Nanobody edits against an AraC/XylS-type helix-turn-helix protein

The target is an HTH araC/xylS-type domain-containing protein from Lachnoclostridium sp. An169.

Target sequence: MLSCIQNGDTSRLRDLLLGPQNHLNEGHLAEKMQDIDSVNALLYTALLDFAERVSQHKTPQGMSYEIYESIQFINQNVNRKIRVDDVARHANLSRSSLNRKFKSELGFDVSRFIMRCKLEEAKRLLTYSDRSLSEISSYLCFSSQAYFQNVFKKQYGITPLNYRNKTIIS

Starting nanobody, numbered sequentially along the chain like the target: QVQLVESGGGLVQPGGSLRLSCAASRSISDFIRVGWYRQAPGKERESVASHFLTGSTKYADSVKGRFTISRDNAKNTVYLQMNSLKPEDTAVYYCTTLDFSTIRFSWGQGTQVTVSS

Computed backbone of the complex, before any changes:
């Protein structure tokens, strides 16, 4: 726990504190305060109480915690094959509940959002790397380079190659 | 970080109208969500209206049919047209944006709307 805080890794701390077994129990807390190891348990319990208070609040923009976490999961994993079920499992929601929340809070269904995140990363790779279109397609786990080019053009109105050439010129 | 400046608030009689504006310091065309929240004295901040990048809109039940959100990407401005105003609409109204690529939110300083006779 302290190493997560010392390393500034708040996502690990959040996972530790907000997991399904992080409920405070007043009787358990009182019992643990009666020995030296109870000082550590008190600190752990205080962190769990803080995490519970944070988890009960939406982000300032009213986005639910499950959707915020799902977005982070998708963005951290654009280089992998991401299925809707993977995101639903991460958020501890059914597929239908996840899609409903995504539509309500972001205006996307989950699969469209995943695709869009991959295409936004493709734009960055086209601009800031020299990876070939084949390498970018494989890195983002598109089924083929042709499919990648088609969905990219559908989304942005230009091919990936033309996008790259346009950003190089400028 | 985008800077947001709200304007158009003021005092209005019940049944009146106001148009709020939110000027952004950079392009809003790529923001996944732009919207308006409000906070009445002693109450929690609540979502009023959202305009998504996909083109869809969402309204709080209390304002449906009376309020309309729109965006003008050429002027980098978000609007909230408020019609048939009620005393319950009295609040500070905040503009907010959600950046798609970083999932960062930005807020304006707020503009006061007061509905009273």
């Amino acid at each position: 726990m302290l190493s997560c805080i010392q390393n500034g890794d708040t996502s690990r701390l959040r996972d530790l504190l907000l997991g399904p077994q992080n409920h405070l129990n007043e009787g358990h807390l009182a019992e643990k305060m009666q020995d030296i190891d109870s000082v550590n348990a008190l600190l752990y319990t205080a962190l769990l109480d803080f995490a519970e208070r944070v988890s009960q609040h939406k982000t300032p923009q009213g986005m639910s915690y499950e959707i915020y976490e799902s977005i982070q999961f998708i963005n951290q994993n654009v280089n992998r094959k991401i299925r809707v079920d993977d995101v639903a499992r991460h958020a501890n929601l059914s597929r239908s509940s996840l899609n409903r929340k995504f539509k309500s809070e972001l205006g996307f269904d989950v699969s469209r959002f995943i695709m869009r995140c991959k295409l936004e990363e493709a734009k960055r790779l086209l601009t800031y790397s020299d990876r070939s279109l084949s390498e970018i397609s494989s890195y983002l786990c598109f089924s083929s380079q042709a499919y990648f080019q088609n969905v990219f053009k559908k989304q942005y109105g230009i091919t990936p190659l033309n996008y790259r050439n346009k950003t190089i010129i400028s | 970080q985008v800077q947001l400046v709200e304007s158009g608030g003021g005092l209005v009689q019940p049944g009146g109208s106001l148009r709020l504006s939110c000027a952004a310091s950079r392009s809003i065309s790529d923001f996944i969500r732009v919207g308006w929240y409000r906070q009445a004295p002693g109450k929690e901040r609540e979502s009023v209206a959202s305009h998504f990048l996909t083109g869809s809109t969402k309204y709080a039940d209390s304002v449906k049919g009376r309020f309309t959100i729109s965006r003008d990407n050429a002027k980098n401005t978000v609007y909230l047209q408020m019609n048939s105003l009620k005393p319950e609409d009295t609040a500070v109204y905040y503009c907010t944006t959600l950046d798609f690529s970083t999932i960062r939110f930005s807020w304006g300083q707020g503009t006061q709307v007061t509905v009273s006779s």

All structures and effects described here come from computation, not from experiment.

1. What does I32M do in the nanobody's CDR1? Predicted affinity is lower than for the parent sequence, meaning the best design so far. I32 rests against the target's L106. Methionine is also hydrophobic but longer and more flexible, so it may fit less snugly, though the variant's pose is too uncertain to tell.

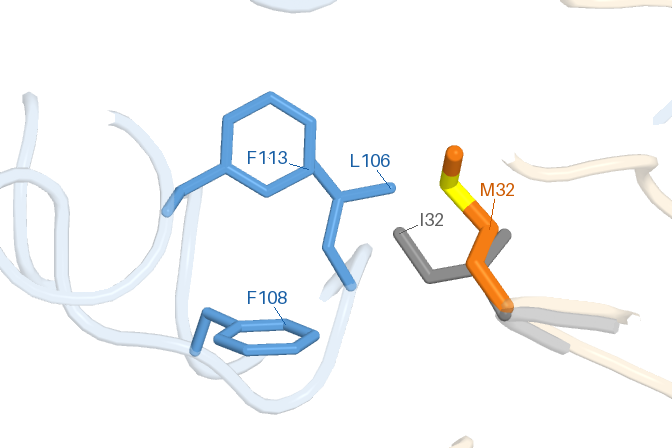
I32M laid onto the parent pose near L106, F108 and F113, with the old side chain gray, the new one orange and target residues blue. These views use one predicted model apiece and draw its polar contacts as dashes; the description keeps to bonds found in a majority of the models.

2. How does T54W in CDR2 fare? It brings a large predicted loss. T54 donates a hydrogen bond to the backbone of target G107 and lies against target F108. The variant cannot be placed reliably, but tryptophan may simply be too bulky for this spot.

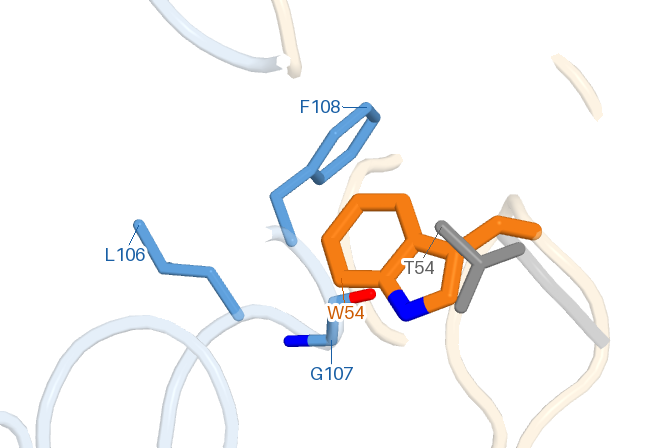
T54W laid onto the parent pose, with target L106, G107 and F108.

3. What happens with S56P, further along CDR2? Computed binding goes down sharply. S56 only grazes target G107, so there is little direct contact to lose. Proline restricts the backbone and could distort the loop, an inference that the variant's uncertain pose cannot confirm.

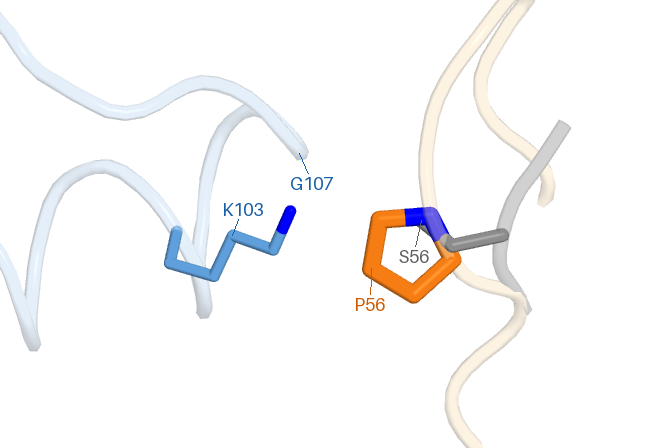
S56P laid onto the parent pose, with target K103 and G107.

4. What is the effect of I32V in CDR1? The variant comes out behind in the prediction, and no dependable pose emerges. Valine keeps isoleucine's branching but is one carbon shorter, so it may fall short of the target surface around L106.

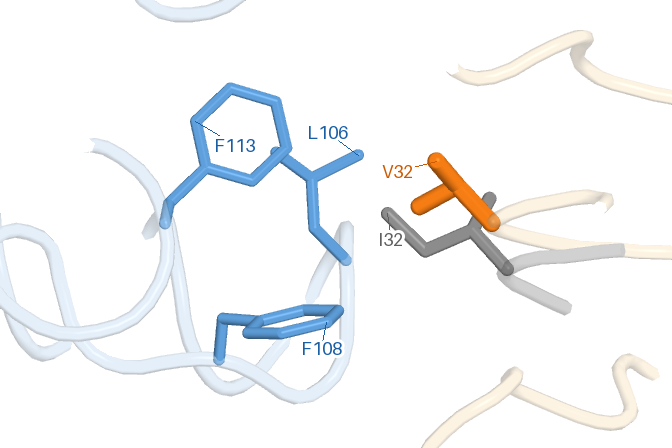
I32V beside target L106, F108 and F113.

5. How does L98T in CDR3 compare? It is expected to hurt. L98 makes a nonpolar contact with target M63, which the smaller, more polar threonine would probably cover less well. The variant's own contacts remain uncertain.

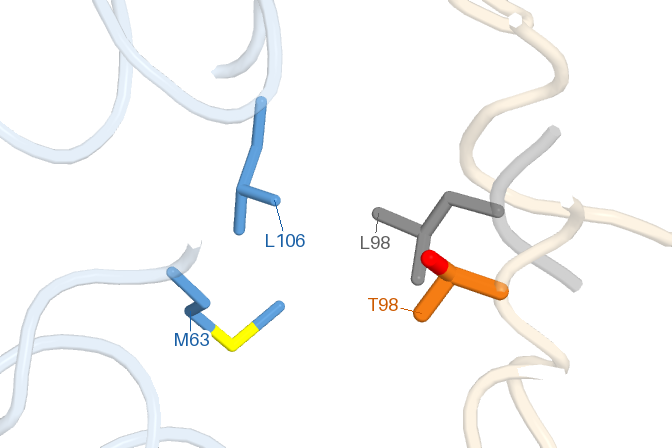
L98T beside target M63 and L106.

6. What comes of L53E in CDR2? It gives a predicted gain. L53 hardly reaches target R116, whereas E53 forms a salt bridge with that arginine, accepts a hydrogen bond from target Q155, and lies against F108 and R116. A carboxylate appears to make use of polar partners that leucine cannot engage. L53E is carried forward into the parent sequence.

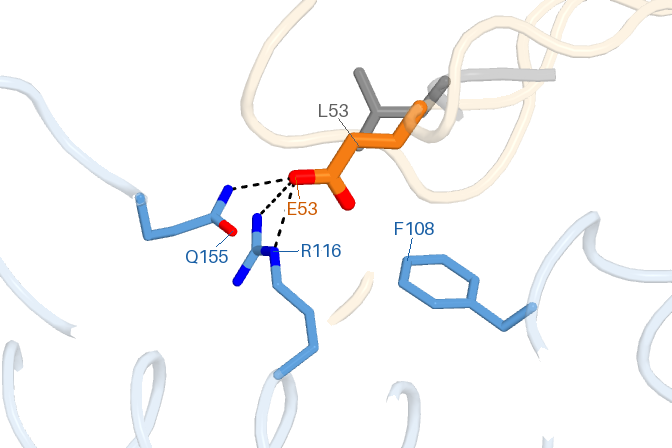
L53E with target F108, R116 and Q155.

7. And E53S, at the same position? Predicted affinity is much lower. Short, uncharged serine loses both the salt bridge to target R116 and the hydrogen bond to Q155, and only brushes F108 and R116. The backbone of binder S29 picks up a hydrogen bond to R116, without making up the difference. Polarity alone seems insufficient here, and glutamate's reach and charge probably both count.

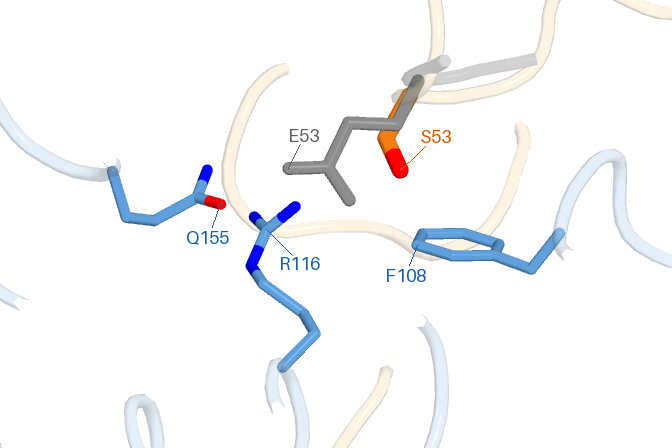
E53S with target F108, R116 and Q155.

8. What does F52K do in CDR2? It falls far behind in the prediction. The F52 ring lies across target E105, L106 and G107. Lysine might in principle pair with E105, but the variant settles into no trustworthy pose. A flexible, charged chain is probably a poor substitute for a flat nonpolar face.

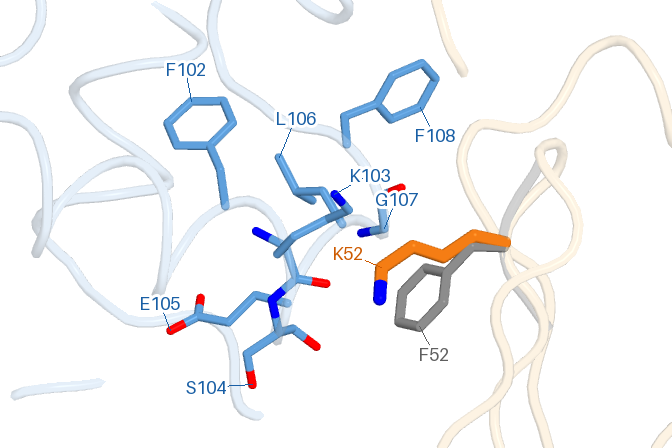
F52K laid onto the parent pose, with target residues F102 through F108.

9. How does F100N in CDR3 turn out? The result is a large predicted loss. F100 nestles against target F108, F113 and R116, while N100 meets only R116 and E120. The pose shifts: binder I32 moves from target L106 to F108, and binder L98 leaves target M63. This suggests that the ring helps anchor the nanobody in a way a small amide cannot.

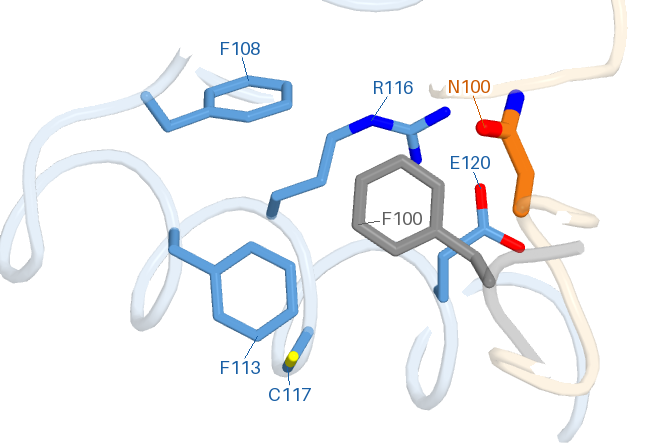
F100N with target F108, F113, R116 and E120.

10. What about S56T in CDR2? Computed binding goes down. Serine's light touch on target G107 gives way to no consistent contact at all. So small a change in contacts does not readily explain the result, though threonine's branching, like proline's ring, may suit the loop's shape poorly.

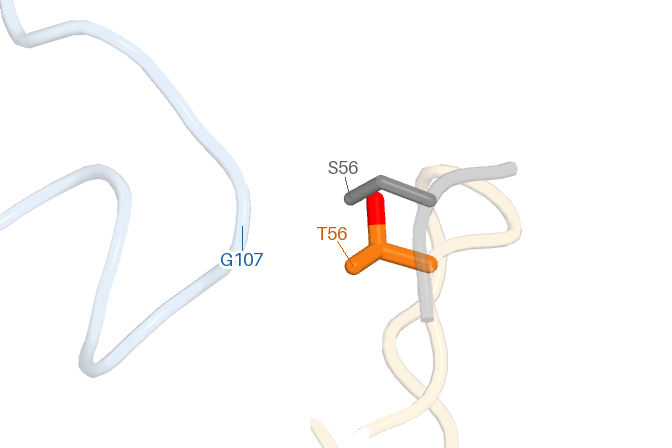
S56T beside target G107.

11. Where does F100Y in CDR3 leave the design? Predicted affinity is lower. Tyrosine keeps the contacts with target F108, F113 and R116, adds one with E120 and hydrogen-bonds to R116, while its backbone bonds to target N75. These contacts do not explain the loss. One possibility is that partly burying the hydroxyl costs more than the new bonds return.

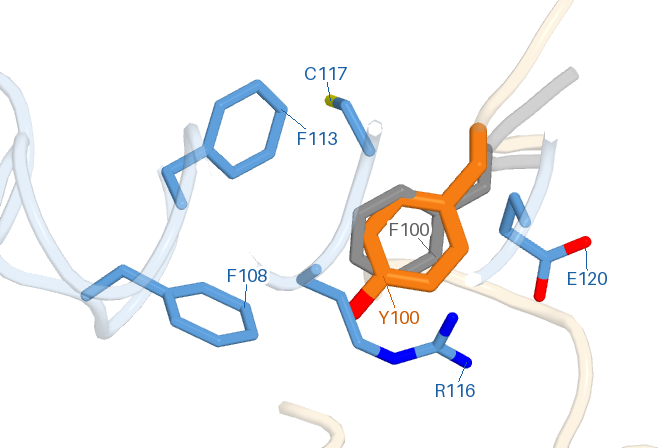
F100Y with target F108, F113, R116 and E120.

12. What is the effect of F105Q in CDR3? The variant comes out ahead in the prediction. F105 lies against target Q61 and M63, while Q105 sits on target P60 and hydrogen-bonds to the backbone of Q61. Binder L98 also moves from M63 to P60. A slender amide seems to suit this loop's available backbone better than a ring does. The parent sequence now carries L53E/F105Q.

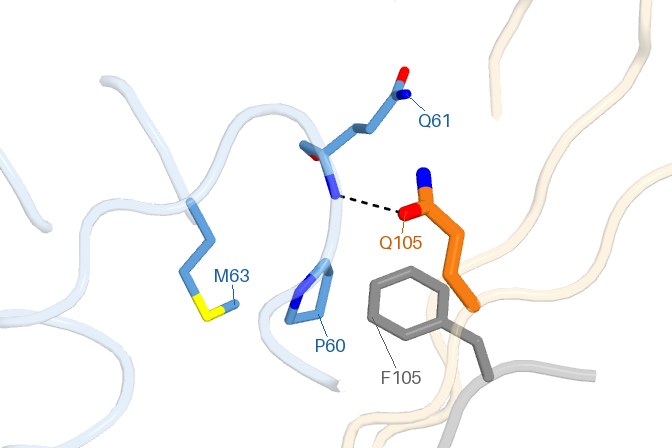
F105Q with target P60, Q61 and M63.

13. How does T54L in CDR2 compare? Computed binding is essentially unchanged. In the current parent sequence, T54 hydrogen-bonds to the backbone of target G107 and touches G107, F108 and R112. Leucine gives up G107 but keeps the other two, so extra nonpolar surface may offset the missing bond. The position seems to tolerate a medium-sized side chain, unlike tryptophan, and T54 stays.

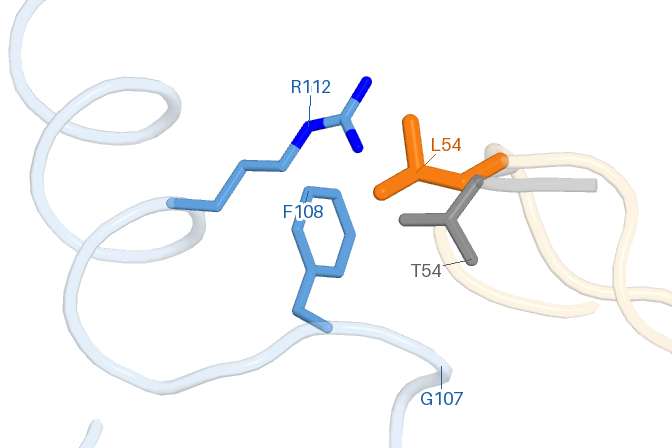
T54L with target G107, F108 and R112.

14. What follows from F52Y in CDR2? It is expected to hurt. The ring still covers target E105, L106 and G107, but binder E53 no longer lies against target R116, and binder K58 loses its hydrogen bond to target S104. The added hydroxyl may nudge CDR2 enough to disturb these neighbours.

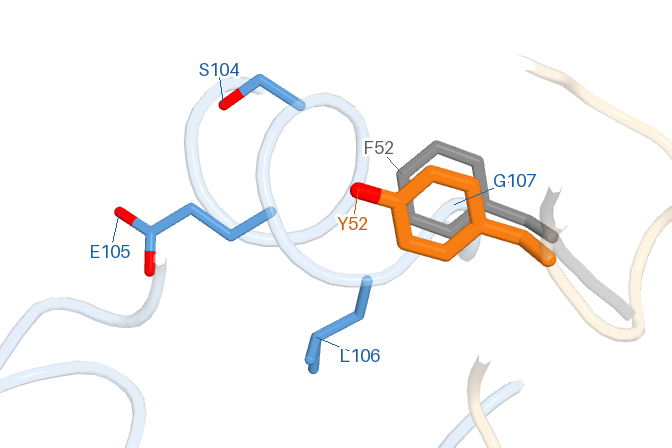
F52Y with target S104, E105, L106 and G107.

15. What does Q105Y do in CDR3? Computed binding drops steeply. Tyrosine still touches target P60 but lacks glutamine's hydrogen bond to the Q61 backbone. The pose shifts, and binder R33 and Y37 lose their bonds to that backbone too, with Y37 also losing its packing against Q61. Binder L98 regains target M63. Both aromatics tried at 105 trail glutamine, which suggests that a ring fits this loop less well.

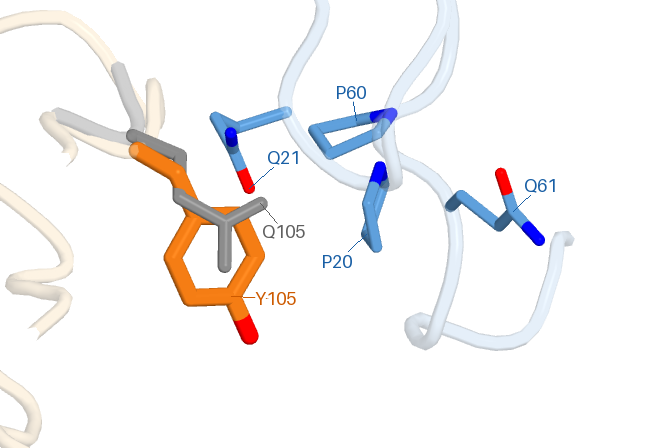
Q105Y with the old binder laid onto the new pose, showing target P20, Q21, P60 and Q61.

16. How does L98Y in CDR3 fare? It brings a predicted loss. L98 touches target P60, and tyrosine extends this to M63 and L106, so the contacts alone do not account for the outcome. With threonine also behind, the site may prefer a medium-sized, wholly nonpolar side chain.

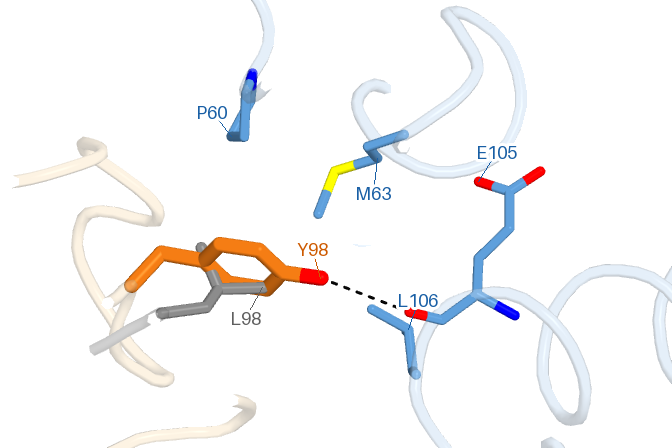
L98Y with target P60, M63 and L106.

17. What happens with I103N in CDR3? The variant comes out behind in the prediction. Asparagine touches target Y68 and I71 just as isoleucine does, but its polar amide is probably a poorer match for them. The backbone of binder F100 gains a hydrogen bond to target N75, while binder E53 and T54 lose their packing against target R116 and R112, respectively.

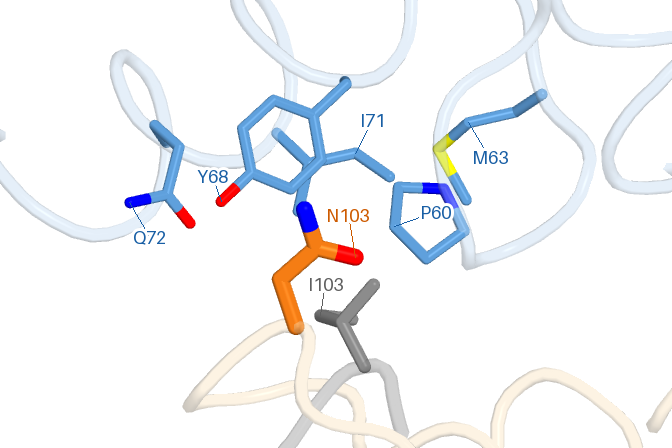
I103N with target P60, M63, Y68 and I71.

18. What comes of I32L in CDR1? Predicted affinity is higher. I32 lies against target L106 and F113, whereas L32 meets F108 and F113, and binder I103 gains a contact with target P60. Leucine has the same size as isoleucine but branches further from the backbone. Since methionine and valine both fell behind, shape seems to matter here beyond hydrophobicity. I32L is carried forward.

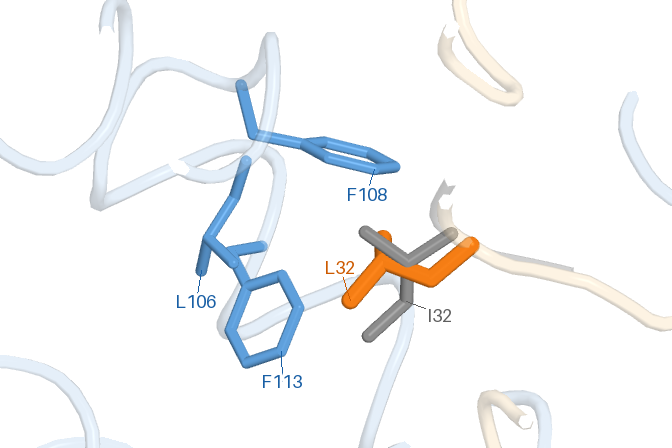
I32L with target L106, F108 and F113.

The best design overall is I32L/L53E/F105Q, which comes out far ahead of the starting nanobody in the prediction and has a confidently modelled interface.

Final sequence: QVQLVESGGGLVQPGGSLRLSCAASRSISDFLRVGWYRQAPGKERESVASHFETGSTKYADSVKGRFTISRDNAKNTVYLQMNSLKPEDTAVYYCTTLDFSTIRQSWGQGTQVTVSS

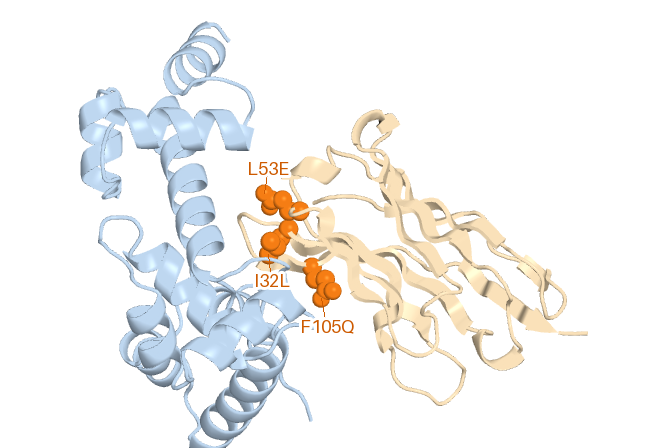
The final complex, with the target pale blue, the nanobody pale orange and the side chains that differ from the start as orange spheres.

For this target, the predictions favor well-fitted nonpolar side chains at several binder positions. Leucine at 32 meets target F108 and F113, and phenylalanine at 100 meets F113, R116, C117 and E120. Phenylalanine at 52 covers target E105 to G107, leucine at 98 sits on P60, and isoleucine at 103 reaches P60, M63, Y68 and I71.

They favor polar groups where the target offers a partner within reach: glutamate at 53 for target R116 and Q155, and glutamine at 105 for the Q61 backbone. Position 54 takes threonine or leucine about equally, and 56 does best as serine. In the final model, binder R33 and Y37 bond to the backbone of target Q61 and G62, binder K58 to target S104 and binder S101 to target E120, while binder W107 lies against target Q61. None of these five was edited, so their individual contributions are untested.

The predictions argue against methionine or valine at 32, tryptophan at 54, proline or threonine at 56, a short neutral residue at 53 and aromatics at 105. They also disfavor polar replacements at 52, 98, 100 and 103, including tyrosine at the first three, even where it adds contacts.